Client: The target is an ABM domain-containing protein from Dermatophilaceae.

Target sequence: MTSFYAEFTAAAGREDDCARLVADYTQATRAEEGCVVFEPYVERDRPRRYFIYEVYEDDQAFADHVASPHGVQFNEQLGDVIEEDASRLKFLDRPPLND

Starting nanobody, numbered sequentially: QVQLVESGGGLVQPGGSLRLSCAASGITAYIFYSGWYRQAPGKQRELVARSVLGKTPDYADSVKGRFTISRDNDKSTVYLQMNSLKPEDTAVYYCNILSLDTEDYSLFSSWGQGTQVTVSS

Structure prediction before any mutation:
Amino acid sequence: MTSFYAEFTAAAGREDDCARLVADYTQATRAEEGCVVFEPYVERDRPRRYFIYEVYEDDQAFADHVASPHGVQFNEQLGDVIEEDASRLKFLDRPPLND
Amino acid sequence: QVQLVESGGGLVQPGGSLRLSCAASGITAYIFYSGWYRQAPGKQRELVARSVLGKTPDYADSVKGRFTISRDNDKSTVYLQMNSLKPEDTAVYYCNILSLDTEDYSLFSSWGQGTQVTVSS
């Protein structure tokens, strides 16, 4: 399992554009065979601030996701509508949970 | 931040060869996707060659067998070898790289400024 969250901030005046990009990307990503989880959120007190929780079956599934036509398009268009230069990924490991 | 520099374009006779380079600077990066696109005056940008991590490269039908995409990891450089060039290959060629910066995990889509290729008799 390859797990991470992505974060970025919609630019002022571009909130609707960013939301549309994320919505289309969500639909396409969830259709990928190797996508286990794709869940976008915005912060309640900072609704331009995105967090997207993502899980892929393995590292190849993650690579295929990033390089997919919808992945290439999203990352190309995202830079035009966010404050940052790019989305930032935070990779995650599962802690011991005694389950 | 990823900065891309294309080079290797120029004027060449039909049947000739050119090798385009796209060098990434300031990057210690894991590259998922690299692509070469071209745009002739008055036309839309089109994909010419694409390299996807873990996959065999793809080519536009118009360049199959003539163009080869490759990579030199030590130089953080992507290449397009163009053989048997034709007048219809005349265009500005752009590289595009989608990469993950290994220091801060920023996922960049980066474009070069373009390099002119002119094939004329």

Consultant: All structures and binding outcomes here are computed predictions, not laboratory measurements.

Client: I'm curious whether Leu100Asn in the binder's CDR3 leaves the target bound more firmly than the starting template does.

Consultant: No, far less firmly, by prediction. Leu100 rests against the target's Leu89 and Phe91, and the mutant has no reliable docking position. A polar amide probably suits that greasy patch poorly.

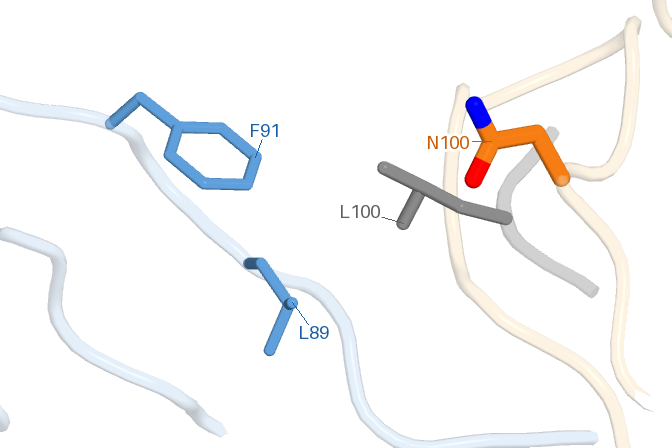
Leu100Asn is overlaid on the template's pose beside target Leu89 and Phe91, with the old side chain gray, the new orange and target residues blue. Here and below, any dashes link polar atoms that lie close in one sampled model; some don't hold up in repeat predictions, and the text doesn't count them.

Client: Tell me plainly whether Asn96Leu + Leu107Gln, both in CDR3, helps or harms binding.

Consultant: It harms predicted binding badly. Asn96 only grazes target Val72, while Leu107 lies against target Val66 and Asn75 and hydrogen-bonds backbone to backbone with Ser87. The mutant's placement is uncertain. Losing that leucine is a plausible cause, but the swaps aren't separated.

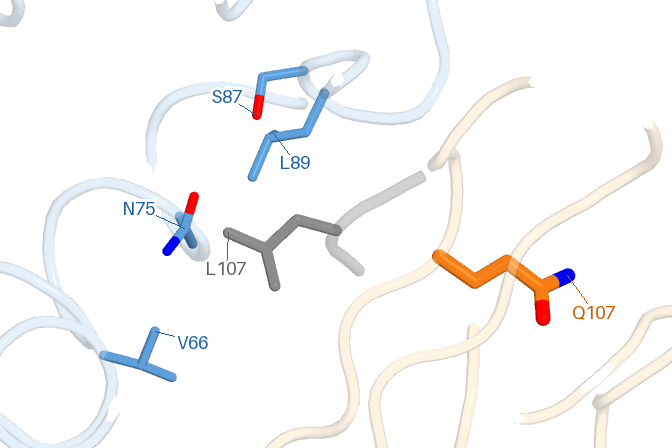
Leu107Gln is shown with target Val66, Asn75, Ser87 and Leu89.

Client: Does binding get worse or better with Asp104Lys in CDR3?

Consultant: Worse, the prediction says. Either residue just brushes target Arg88, so contacts explain little. A positive charge near that arginine may be unwelcome.

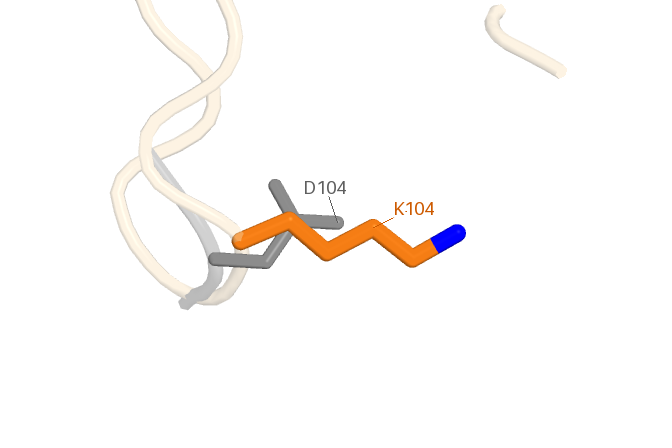
Asp104Lys is shown with no target residue close enough to draw.

Client: Does Tyr33Lys in CDR1 hold the target more firmly?

Consultant: No, the predicted hold is far weaker. Tyr33 leans on target Val72, and with lysine no dependable pose emerges. That nonpolar spot likely accommodates a charge poorly.

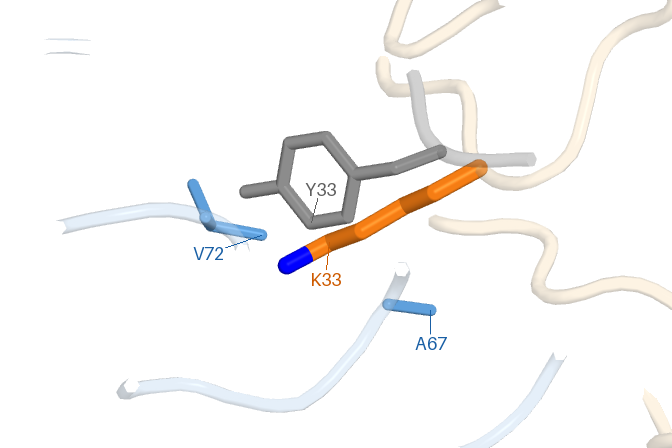
Tyr33Lys is shown with target Ala67 and Val72.

Client: Does Tyr105Ile in CDR3 help or harm?

Consultant: It harms modelled binding. Both residues touch target Leu89 and Phe91 and share a backbone hydrogen bond with Leu89, but the binder's Leu100 now loses Leu89. Isoleucine's branch near the backbone may crowd the fit.

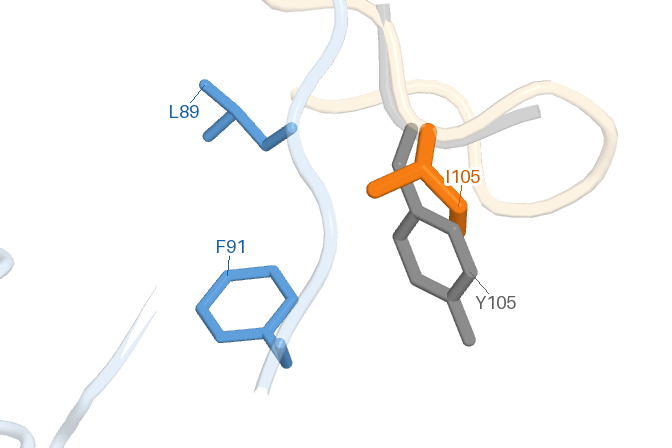
Tyr105Ile is shown with target Leu89 and Phe91.

Client: And is binding worse or better with Tyr105Leu?

Consultant: Most likely neither, as computed, so the template stays. Leucine keeps the same contacts with target Leu89 and Phe91, backbone bond included. Shape apparently matters more here than having a ring.

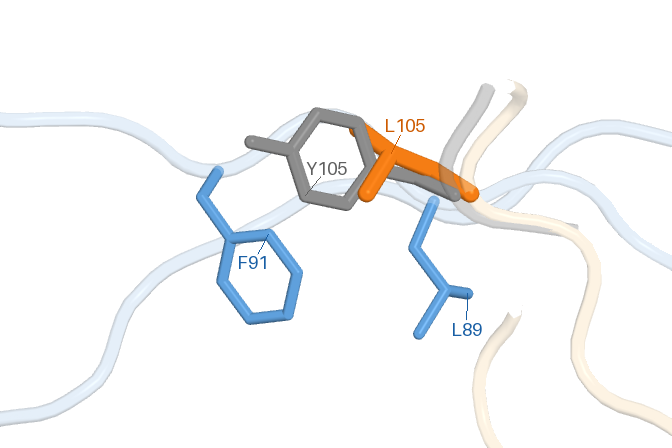
Tyr105Leu is shown with target Leu89 and Phe91.

Client: I'm curious whether Tyr33Leu + Ser106Tyr gives a firmer grip.

Consultant: Yes, firmer in the prediction, and this becomes the template. Position 33 trades target Val72 for Ala67. In CDR3, Ser106 only skims the target, whereas tyrosine settles against its Ala86 and Arg88. Binder Asp104 gains a backbone hydrogen bond to Arg88, though Tyr105 loses its packing against target Leu89 and framework Trp111 lets go of target Glu76. The ring may supply useful surface, but neither swap can be credited alone.

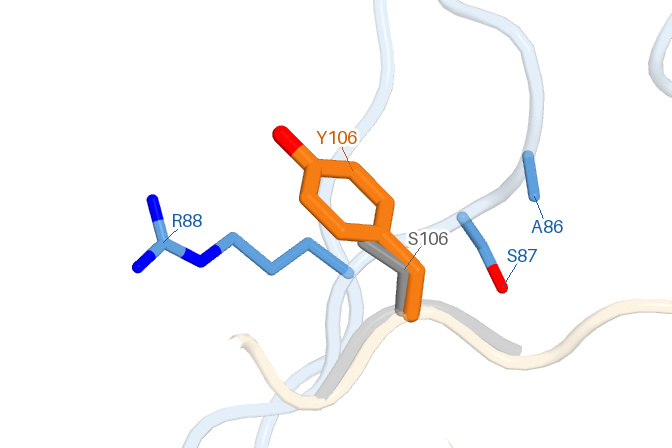
Ser106Tyr is shown with target Ala86, Ser87 and Arg88.

Client: Tell me plainly whether Tyr106Pro helps or harms.

Consultant: It is predicted to do great harm. The ring covering target Ala86 and Arg88 is gone, and no convincing pose remains. Proline may also distort the backbone between binder residues 105 and 107, which both hydrogen-bond to the target's backbone.

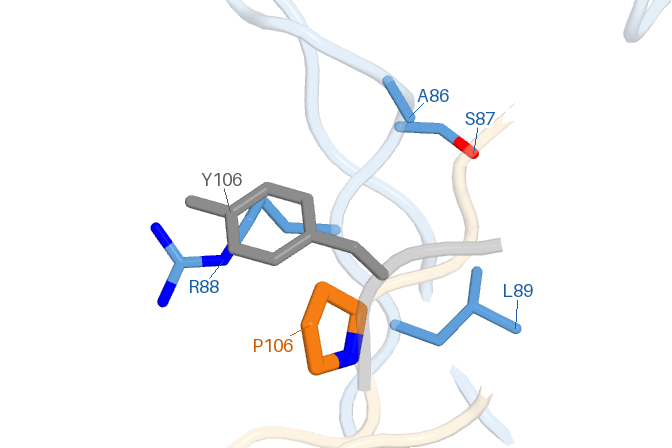
Tyr106Pro is shown with target Ala86, Ser87, Arg88 and Leu89.

Client: Does binding get worse or better with Leu98Gln in CDR3?

Consultant: Better, by computation, so the template takes it on. Leucine touches target Val66, Val72 and Asn75, while glutamine keeps only Val72. The contacts don't explain the gain, though a neutral amide may suit the nearby polar residues.

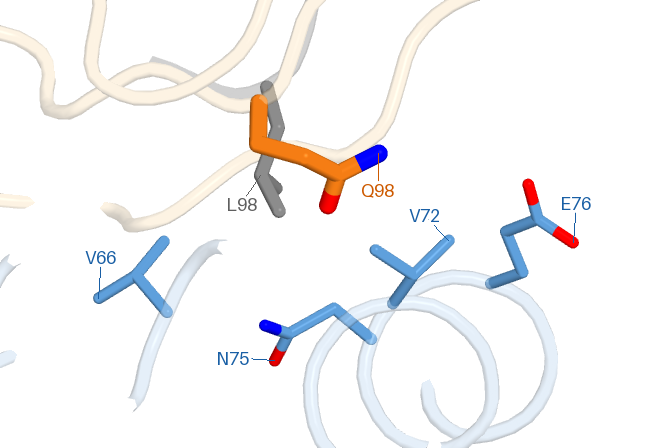
Leu98Gln is shown with target Val66, Val72, Asn75 and Glu76.

Client: Does Gln98Asp bind the target more firmly than that template?

Consultant: No, far less firmly, as modelled. Glutamine sits against target Val72, but the shorter aspartate hardly reaches it or Val66. A negative charge beside those valines and near target Glu76 is probably costly too.

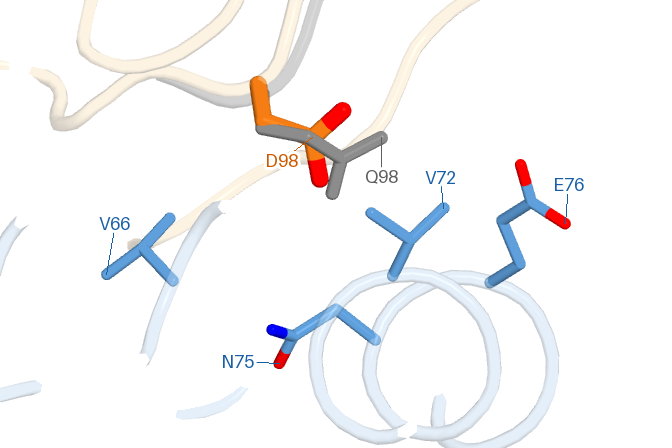
Gln98Asp is shown with target Val66, Val72, Asn75 and Glu76.

Client: Does Leu53Asn + Tyr106Gln help or harm?

Consultant: It harms expected binding greatly. In CDR2, position 53 keeps its backbone hydrogen bond to target Gln60 but loses Ala63. Gln106 merely grazes the target's Asp85 to Arg88, where tyrosine lies snugly on Ala86 and Arg88. Both swaps give up packing, so either could be responsible.

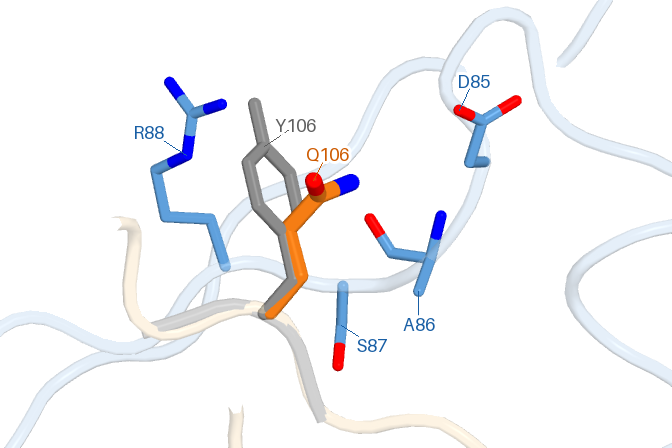
Tyr106Gln is shown with target Asp85, Ala86, Ser87 and Arg88.

Client: Is binding worse or better with Val52Ile in CDR2?

Consultant: Predicted binding is about the same, so valine stays. Both side chains meet target Ala67, while binder Leu53 slips off target Ala63. The extra carbon seems to add nothing.

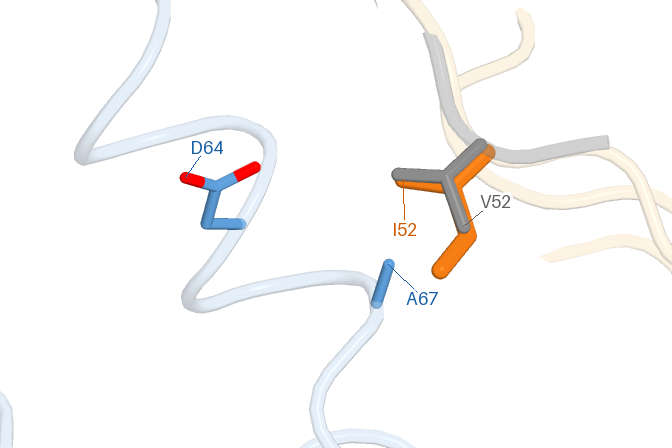
Val52Ile is shown with target Asp64 and Ala67.

Client: I'm curious whether Phe32Leu in CDR1 tightens the hold.

Consultant: No, the computed hold is looser. Phenylalanine spans target Phe62, Ala63 and Val66, but leucine misses Ala63. Binder Leu53 loses Ala63 too, although Leu107 picks up target Leu89. This helix face seems to prefer a broad ring.

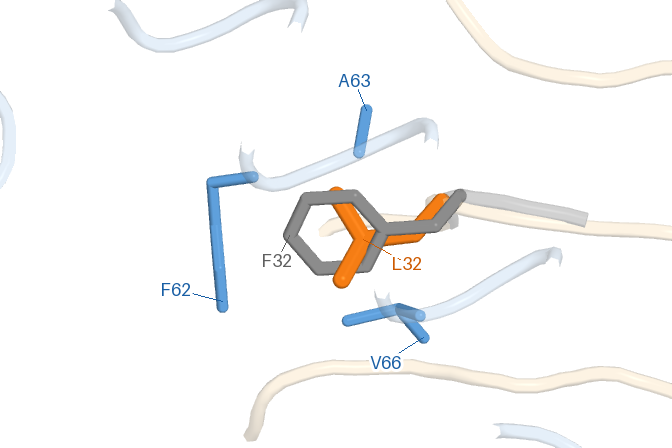
Phe32Leu is shown with target Phe62, Ala63 and Val66.

Client: Tell me plainly whether Phe32Tyr helps or harms.

Consultant: It helps predicted binding and joins the template. Tyrosine retains target Phe62, Ala63 and Val66, consistent with a preference for a ring, even though binder Leu53 again loses Ala63. No new contact accounts for the hydroxyl's benefit.

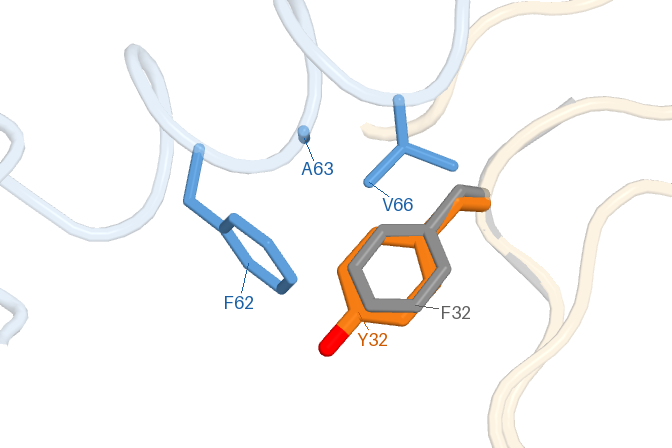
Phe32Tyr is shown with target Phe62, Ala63 and Val66.

Client: Does binding get worse or better with Leu100Asn + Tyr106Val?

Consultant: Much worse, by prediction. Leu100 covers target Leu89 and Phe91, Tyr106 covers target Ala86 and Arg88, and without them the docking is unsettled. Leu100Asn alone is very damaging in the starting design, so this reveals little about valine.

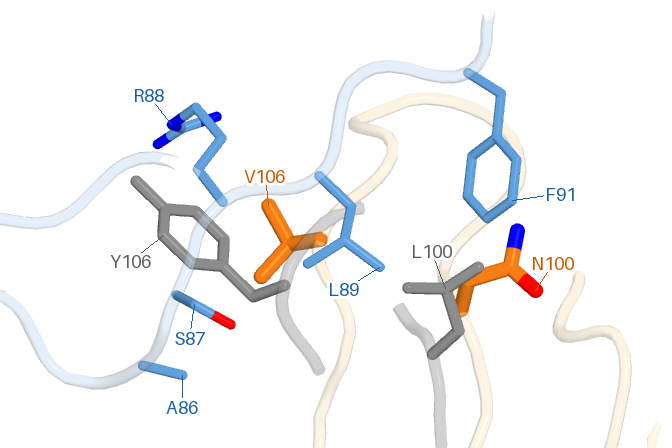
Leu100Asn + Tyr106Val is shown with target Ala86, Ser87, Arg88, Leu89 and Phe91.

Client: Does Lys55Asn + Leu107Arg leave the target more firmly bound?

Consultant: No, far less firmly in the model, with no trustworthy pose. Asparagine cannot make the salt bridge from CDR2's Lys55 to target Asp64, and arginine brings bulk and charge where Leu107 meets target Val66 and Asn75. Either could be to blame.

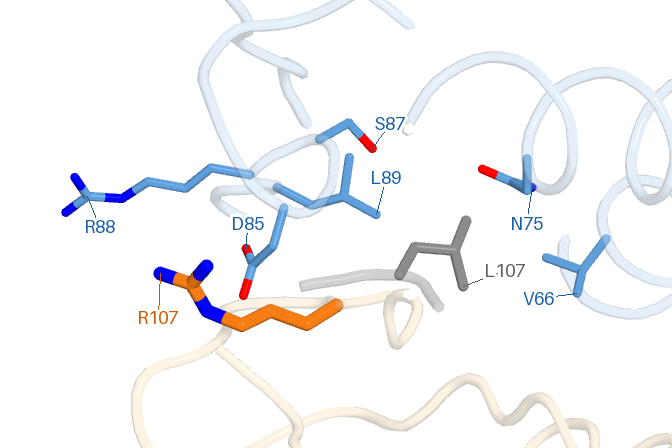
Leu107Arg is shown with target Val66, Asn75, Asp85, Ser87, Arg88 and Leu89.

Client: Which design comes out best overall?

Consultant: The one carrying Phe32Tyr + Tyr33Leu + Leu98Gln + Ser106Tyr. Its predicted binding is far better than the start's, with a confidently modelled interface.

Final sequence: QVQLVESGGGLVQPGGSLRLSCAASGITAYIYLSGWYRQAPGKQRELVARSVLGKTPDYADSVKGRFTISRDNDKSTVYLQMNSLKPEDTAVYYCNIQSLDTEDYYLFSSWGQGTQVTVSS

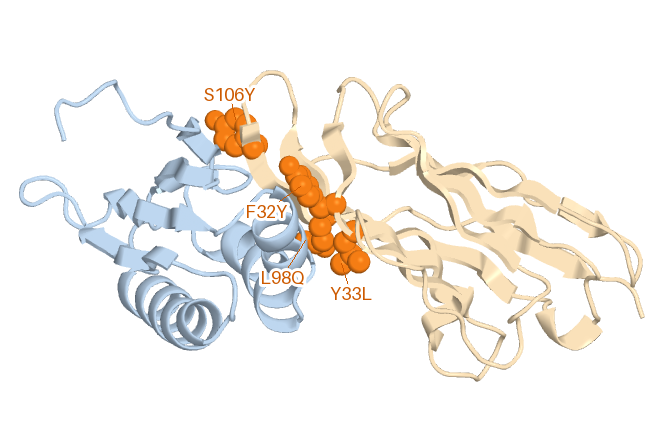
The final complex shows the target pale blue, the binder pale orange and the side chains changed from the start as orange spheres.

Client: So what does this target want from a binder?

Consultant: Along the target's helices, the predictions favor an aromatic ring at binder position 32, preferably tyrosine, over Phe62, Ala63 and Val66. They favor nonpolar residues at binder 33 and 52 against Ala67, and neutral glutamine at 98 against Val72.

Along the target's Ala86 to Phe91, they favor leucine at binder 100, tyrosine or leucine at 105, and backbone hydrogen bonds from 105 and 107. Binder Asp104, which in the final model forms a salt bridge with target Arg88, is worth keeping. Tyr106, Leu107, Leu53 and Lys55 look useful too, though that evidence comes mostly from paired swaps.

The predictions argue against lysine at binder 33 or 104, aspartate at 98, asparagine at 100 and proline at 106, and against leucine at 32 or isoleucine at 105, where being hydrophobic appears not to be enough.